# Fitting a nanobody to an EthD domain-containing protein

The nanobody covers a patch of helices, strands and loops on its target, an EthD domain-containing protein from Pseudonocardia. One target loop offers proline and valine side chains, a glycine-rich stretch offers backbone, and charged residues lie around them.

Target sequence: MITRFGLAPRLPGLSIPAFQHHWREIHGPIIGVLPGIRRYWQNHAIPEALPWPGFDACSEFDAEDMAAFDAMFSTEHYLTEGQADERRFVDRSRGGAVFARRIGEAVPLLDGHVRMLSFLRGDPSVLAEALAQPERGGAAAAREAFARIPEVPGVFDAVEVLWFADPAAALAHLSSEAGERDRRELAGLVFGTERVLARVHVVV

Starting nanobody: QVQLVESGGGLVQAGGSLRLSCAASGFISSWGVIYWYRQAPGKEREWVAAILWGLGTTEYADSVKGRFTISRDNAKNTVYLQMNSLKPEDTAVYYCYVRDWGPYWGQGTQVTVSA

The predicted pose of the binder on its target:
Amino acid sequence: MITRFGLAPRLPGLSIPAFQHHWREIHGPIIGVLPGIRRYWQNHAIPEALPWPGFDACSEFDAEDMAAFDAMFSTEHYLTEGQADERRFVDRSRGGAVFARRIGEAVPLLDGHVRMLSFLRGDPSVLAEALAQPERGGAAAAREAFARIPEVPGVFDAVEVLWFADPAAALAHLSSEAGERDRRELAGLVFGTERVLARVHVVV
Amino acid sequence: QVQLVESGGGLVQAGGSLRLSCAASGFISSWGVIYWYRQAPGKEREWVAAILWGLGTTEYADSVKGRFTISRDNAKNTVYLQMNSLKPEDTAVYYCYVRDWGPYWGQGTQVTVSA
């Protein structure tokens, strides 16, 4: 199982609400019929919650392996309708993907919860070891971690996801002693971090 | 659609160097990953090196780390593989591959390393 995070800014001049509406209502159904998708979640940013991380799309796909992703994005449907629709709302000249393996167990959708996704730059094997530590996340309802697969270069090298009951709990974690400890444990191992606080829209 | 043409292969003595080029015609997005693969006679095609078109970050197979360098020239729409300290085990057809708008393979260029 490989997870793909797709990260792109919205087109210049498009408002955040218009972007999120198009992504949910139009783009999601176009992409959701592609073969090989095991999971497709859209992480819809809560824009006033955290500073803009340099992207507005934060798509999340599971598929069997890289061959499944290659087949998925080589379909006539993706190469015509999928790509044509992407040009209507995302800036494909910027951003990129992260193909990663999960560290530890999968977390099912926690209905009503928000996710804080932290995208990390560093050595993916070193980050994988650091993110495997069980004490991370403080009072978060759940935690996920992912490390970039070595053979596929990406725009980030690891992803940590913390689930919270609401945005206030997520922001409280960032300013808490537990949140500072989490960041301190990664000090010297990361040379870049971007965060988004999001609600999941399930497509597949 | 992207078309790929490899060049720079040839015969070289062990310990020598070669530089392969992969010229792309067509658009490669910032999301594109360009690979060099190789296939020795009777063996499966294997990954050698990769570069992210947008950021230029690189990855290498363990068998070539420290000897091979992948690079790109965005202005020329070209990816290079500098191969140093060549060994007879590096003898193979070398292929350029782009993951961007689906899989695009080049035709390959032969590298032969004599003892």

All structures and changes in binding described here are computed predictions, not experimental observations. Residues are numbered sequentially along each chain, not by an antibody scheme. Each trial mutates the running best, initially the starting nanobody, and is compared with it.

## Trial 1: A50K

What happens when A50K puts lysine in place of a CDR2 alanine that rests against target P153?

Predicted affinity falls sharply, and the variant has no reliable pose. A long, charged side chain probably fits poorly where a methyl group meets the proline ring.

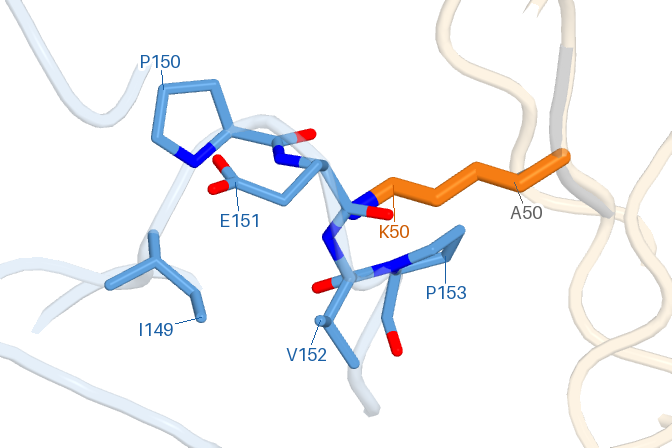
A50K laid onto the earlier pose near target I149 to P153, with the old side chain gray, the new one orange and target residues blue. In every panel, a dashed line is a polar contact in that particular model; only those that persist from model to model count as bonds in the text.

## Trial 2: Y35R/I51L

In CDR1, Y35 hydrogen-bonds to the backbone of target E151, while I51 in CDR2 grazes target P153. How does Y35R/I51L fare?

The pair brings a large fall in predicted affinity and leaves the binder's placement uncertain. Arginine may be hard to accommodate beside this loop, but its effect cannot be separated from the leucine's.

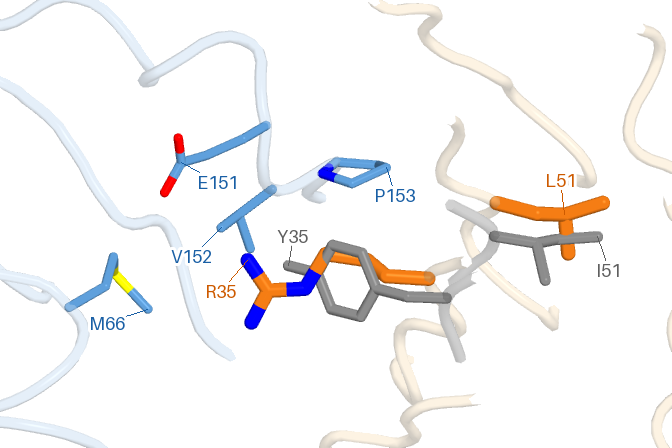
Y35R/I51L with target M66, E151, V152 and P153.

## Trial 3: L52N/L55G

Two CDR2 leucines lie against the target, L52 on its G154 and V155, and L55 on its V155. What does L52N/L55G do?

Predicted affinity falls, and no dependable pose emerges. Both mutations remove nonpolar surface next to the target's valine, a plausible cause, though their shares are unknown.

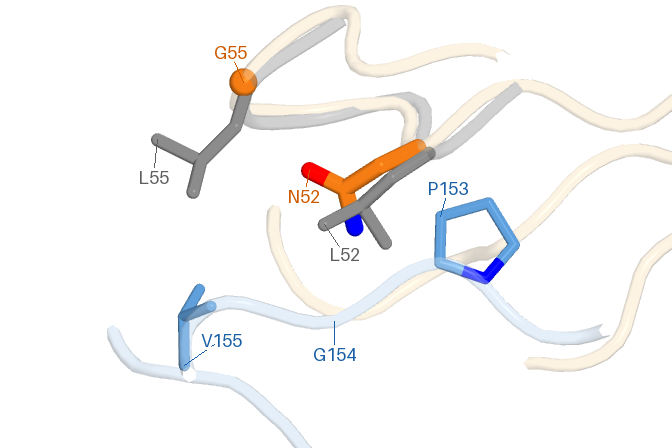
L52N/L55G beside target P153, G154 and V155.

## Trial 4: G102D

G102 in CDR3 makes only light contact with target F73 and S74. What follows from G102D?

Predicted affinity falls steeply, with no trustworthy placement. Aspartate may pay a price for bringing its charge near a phenylalanine ring, where it would be partly shielded from water.

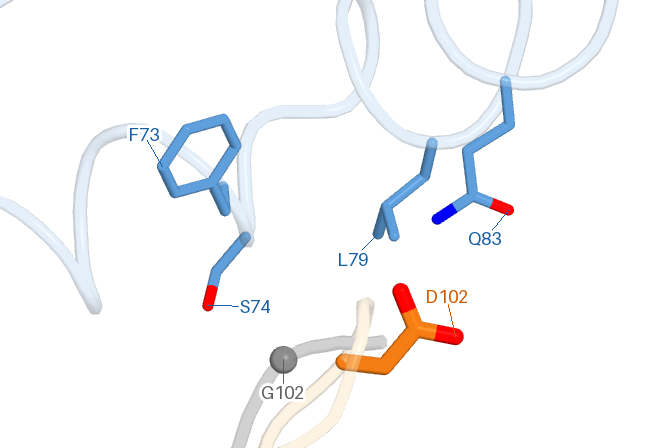
G102D laid onto the earlier pose, with target F73, S74, L79 and Q83.

## Trial 5: W101V/G102N

The binder's W101 brushes target F73, L79 and Q83, and its neighbor G102 brushes target F73 and S74. How does CDR3 respond to W101V/G102N?

There is a large fall in predicted affinity, and the new contacts cannot be assigned. Trading a broad ring for a short, branched side chain could reshape the loop, although the asparagine may also contribute.

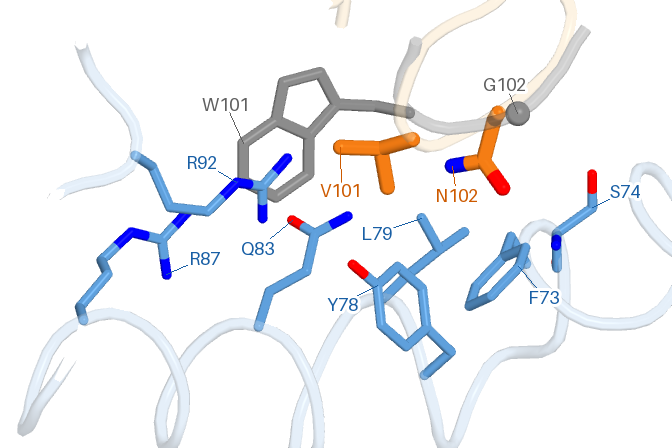
W101V/G102N laid onto the earlier pose, near target F73, S74, L79, Q83 and R92.

## Trial 6: L52M/D100T

What comes of L52M/D100T, which changes the CDR2 leucine against target G154 and V155 and a CDR3 aspartate with no lasting target contact?

Predicted affinity falls, and the pose is unresolved. Methionine stays nonpolar, so leucine's particular shape may matter, or the aspartate may help hold CDR3 in position.

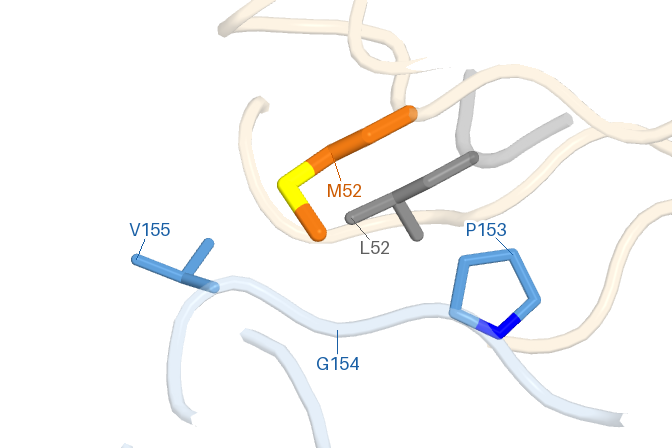
L52M next to target P153, G154 and V155.

## Trial 7: S30D/G102N

S30 in CDR1 hydrogen-bonds to the backbone of target G95, and G102 in CDR3 skims target F73 and S74. What is the effect of S30D/G102N?

Predicted affinity stays about level, so neither mutation is kept. Binder D30 lies against target S93 and R94, making a backbone-to-backbone hydrogen bond with S93, and binder N102 hydrogen-bonds to target Q83. Binder W101 also bonds to Q83 through its own backbone, and both rests on target R92 and bonds to that residue's backbone. These polar contacts may do little more than repay the cost of displacing water.

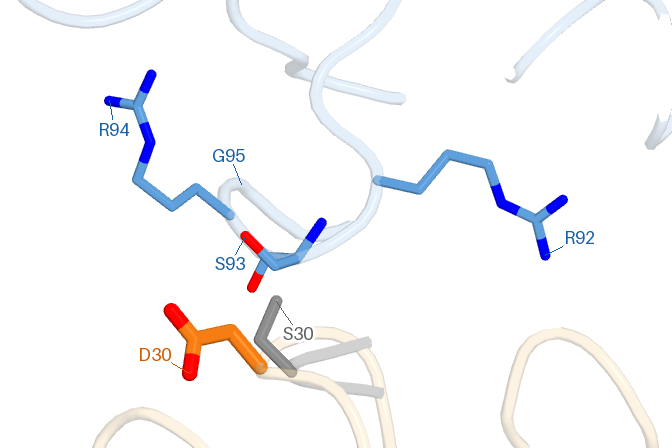
S30D with target R92, S93, R94 and G95.

## Trial 8: S30L

With binder S30 still bonded to the backbone of target G95 in the running best, what does S30L do?

It makes predicted affinity fall sharply, leaving no credible pose. Leucine's side chain cannot hydrogen-bond, and its nonpolar bulk probably suits this polar stretch of the target poorly.

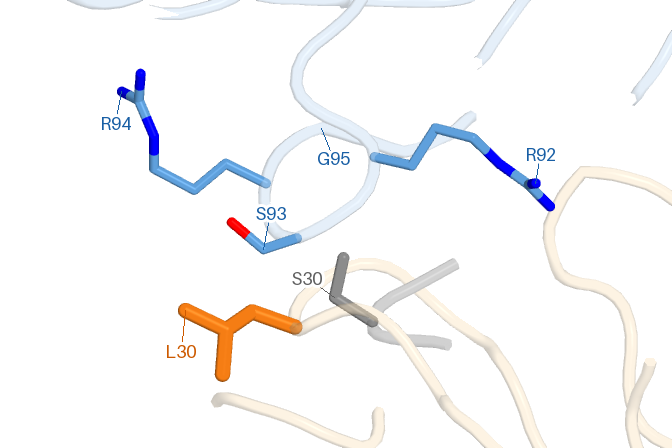
S30L beside the target loop from R92 to G95.

## Trial 9: S30P/Y35F

In CDR1, S30 and Y35 hydrogen-bond to the target backbone at G95 and E151, respectively. How does S30P/Y35F turn out?

Predicted affinity falls a long way, and the binder cannot be placed with confidence. Proline constrains the backbone, while phenylalanine keeps tyrosine's bulk without its hydroxyl. Either could be responsible.

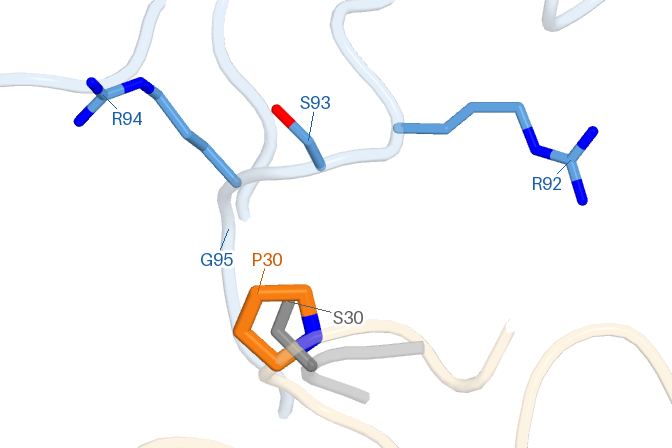
S30P near target R92, S93, R94 and G95.

## Trial 10: S30W

What if S30W puts tryptophan where the binder's serine bonds to the backbone of target G95?

The fall in predicted affinity is large, and no clear pose is found. Together with S30L, this suggests that big nonpolar side chains are unwelcome at this position.

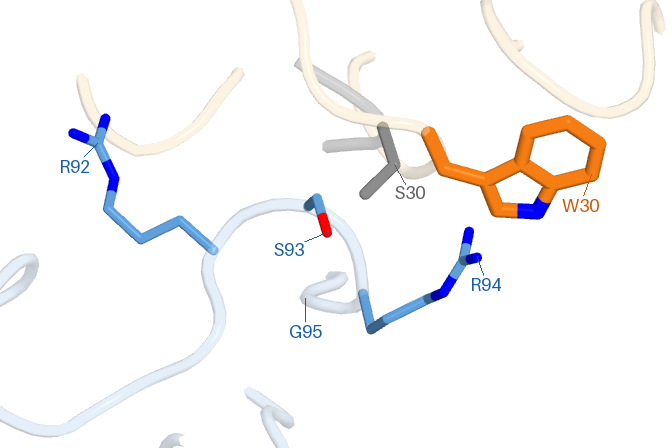
S30W alongside target residues R92 to G95.

## Trial 11: G54R/R99E

G54 in CDR2 has no persistent target contact, whereas R99 in CDR3 leans on target M66 and forms a salt bridge with target D70. What does G54R/R99E bring?

Predicted affinity falls heavily, and the binding geometry is uncertain. Glutamate would turn attraction to the target's aspartate into repulsion. That is a likely cause, though the added CDR2 arginine cannot be ruled out.

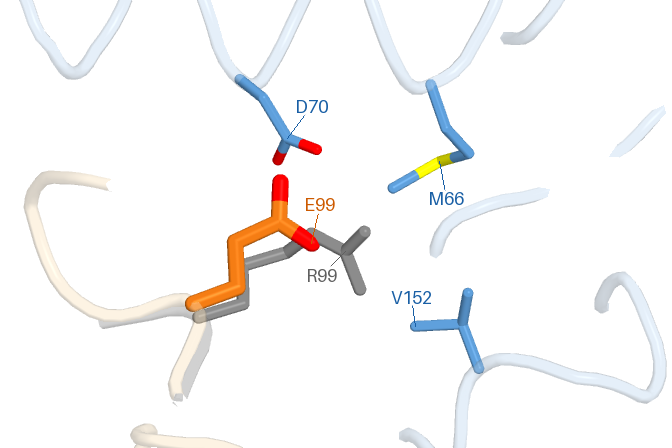
R99E laid onto the earlier pose, with target M66, D70 and V152.

## Trial 12: I51M/L52V

Binder I51 just reaches target P153, and binder L52 sits against target G154 and V155. How does I51M/L52V compare?

Predicted affinity falls far below that of the running best, without a reliable pose. Valine is shorter than leucine and may not reach the target loop, while methionine could disturb CDR2's own packing.

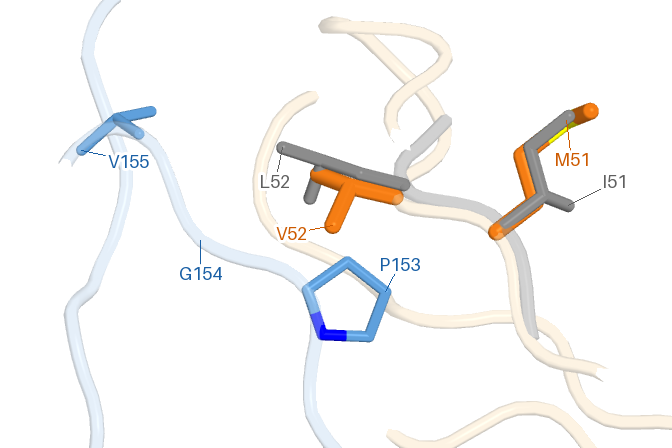
I51M/L52V laid onto the earlier pose, beside target P153, G154 and V155.

## Trial 13: S29G/Y35A

In CDR1, S29 lightly touches target R92, and Y35 hydrogen-bonds to the backbone of target E151. What happens with S29G/Y35A?

Predicted affinity rises, and this variant becomes the running best. Neither new residue holds a steady target contact, but the pose shifts. Binder F27 now meets target S93, binder W31 meets target V155, and binder V33 meets target V152. Binder S30 loses its bond to target G95, and W31 leaves target G6 and A8.

A smaller side chain and a more flexible backbone may let the nanobody settle differently, though neither mutation can be credited alone. Both original CDR1 hydrogen bonds from S30 and Y35 appear dispensable in this pose.

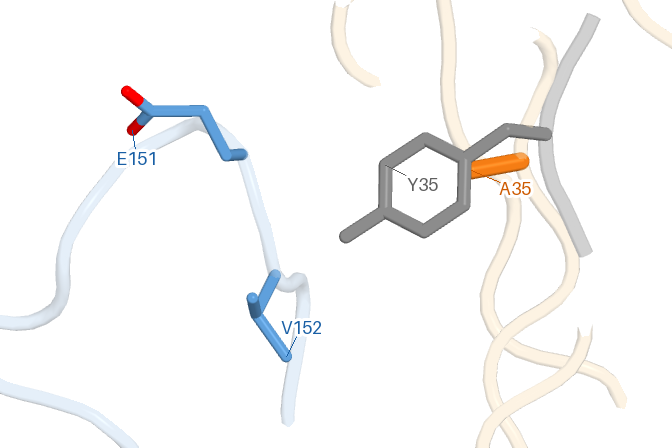
Y35A with target E151 and V152.

## Trial 14: A50T/L55W

In the running best, now carrying S29G/Y35A, A50 rests on target P153 and L55 only grazes target R121 and V155. What does A50T/L55W do?

A steep fall in predicted affinity follows, with no settled pose. Both side chains grow. Threonine may crowd the proline, as lysine seemed to, but tryptophan could also be at fault.

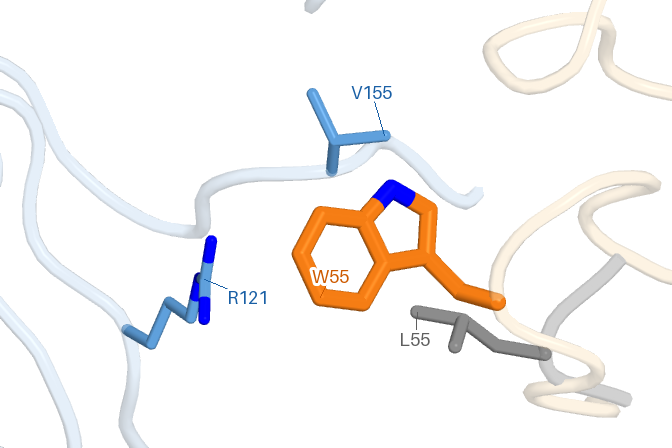
L55W near target R121 and V155.

## Trial 15: W31L

W31 in CDR1 now nestles against target L7, G95, G96, V155 and F156. How does W31L fare?

Predicted affinity falls sharply, and the leucine's contacts cannot be determined. Tryptophan's broad, flat ring probably spans these separate target segments in a way that leucine, though also nonpolar, cannot.

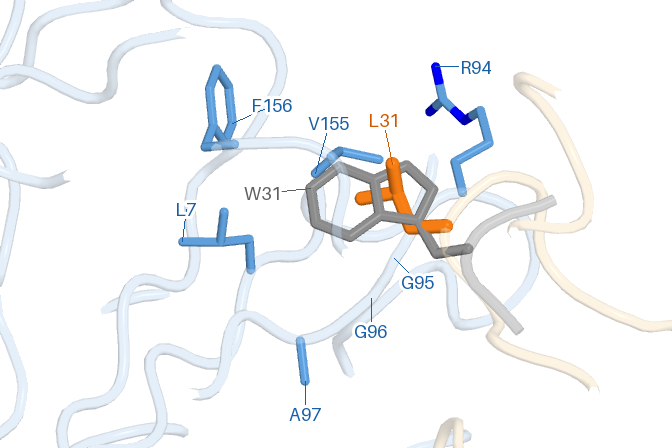
W31L among target L7, R94 to A97, V155 and F156.

## Trial 16: L52N/Y104N

L52 in CDR2 covers target P153, G154 and V155, while Y104 in CDR3 has a glancing contact with target Q83. What results from L52N/Y104N?

Predicted affinity falls by a wide margin, and the pose is in doubt. Polar asparagine is likely a poor match for the proline and valine. Every replacement of binder L52 has come with a predicted loss, but always alongside another mutation.

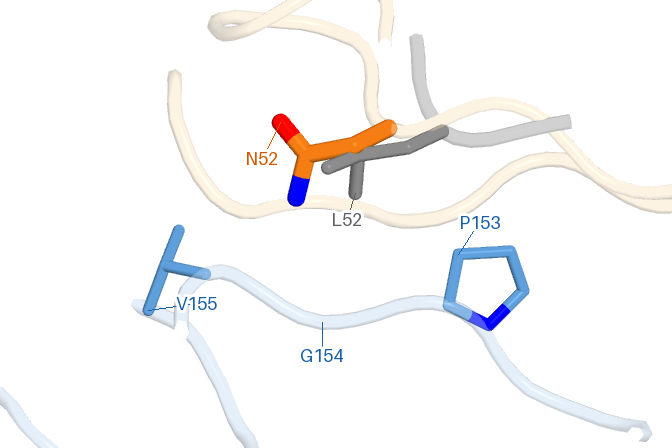
L52N with target P153, G154 and V155.

## Trial 17: L55R

L55 in CDR2 sits at the fringe of target R121 and V155. What does L55R change?

Predicted affinity rises, and the mutation joins the running best. Binder R55 lies against target R121 and hydrogen-bonds to the backbone of target V155. This brings two positive charges close, and binder R99 now also approaches target R4. Arginines can stack despite their charge, so the added packing and hydrogen bond may outweigh the repulsion.

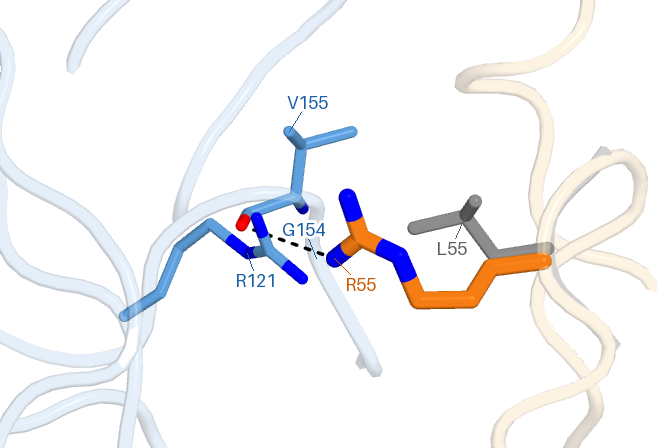
L55R beside target R121, G154 and V155.

## What this target wants from a binder

The best design overall carries S29G/Y35A/L55R. Its predicted affinity is far above that of the start, and its modelled interface is moderately confident.

Final sequence: QVQLVESGGGLVQAGGSLRLSCAASGFIGSWGVIAWYRQAPGKEREWVAAILWGRGTTEYADSVKGRFTISRDNAKNTVYLQMNSLKPEDTAVYYCYVRDWGPYWGQGTQVTVSA

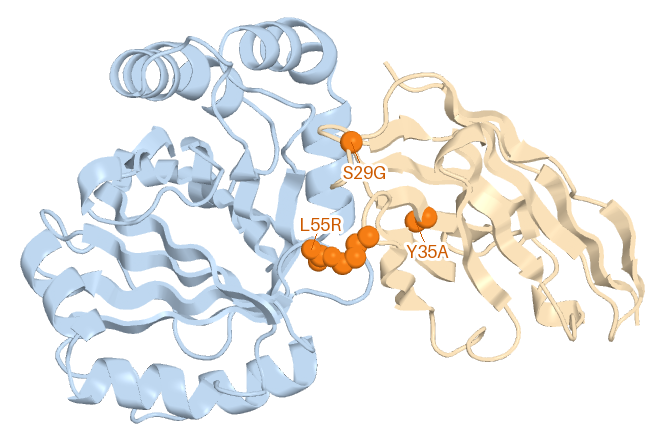
The whole final complex, with the target pale blue, the binder pale orange and the side chains that differ from the start as orange spheres.

The predictions favor a close, largely nonpolar fit around the target loop from P150 to F156, supplied by binder V33, W47, A50 and L52. Position 50 appears to need a small side chain, and leucine is the best-supported choice at 52. A broad aromatic ring is favored at 31, where tryptophan links that loop to target L7, G95 and G96. In the final model, binder W101 also covers target A8, E86, R92, G95 and G96, and binder P103 meets target D70 and F73.

Polar contacts complete the modelled interface. Binder E59 pairs with target R148, and binder R99 and Y97 hold target D70. Arginine is favored at 55, where it reaches the target backbone, and glycine at 29 with alanine at 35 is favored as a pair.

The predictions argue against lysine at binder position 50, nonpolar bulk at 30, leucine at 31 and aspartate at 102, and less directly against a negative charge at 99. They favor overall fit above added hydrogen bonds, since predicted affinity can stay level when such bonds are gained and rise when some are lost.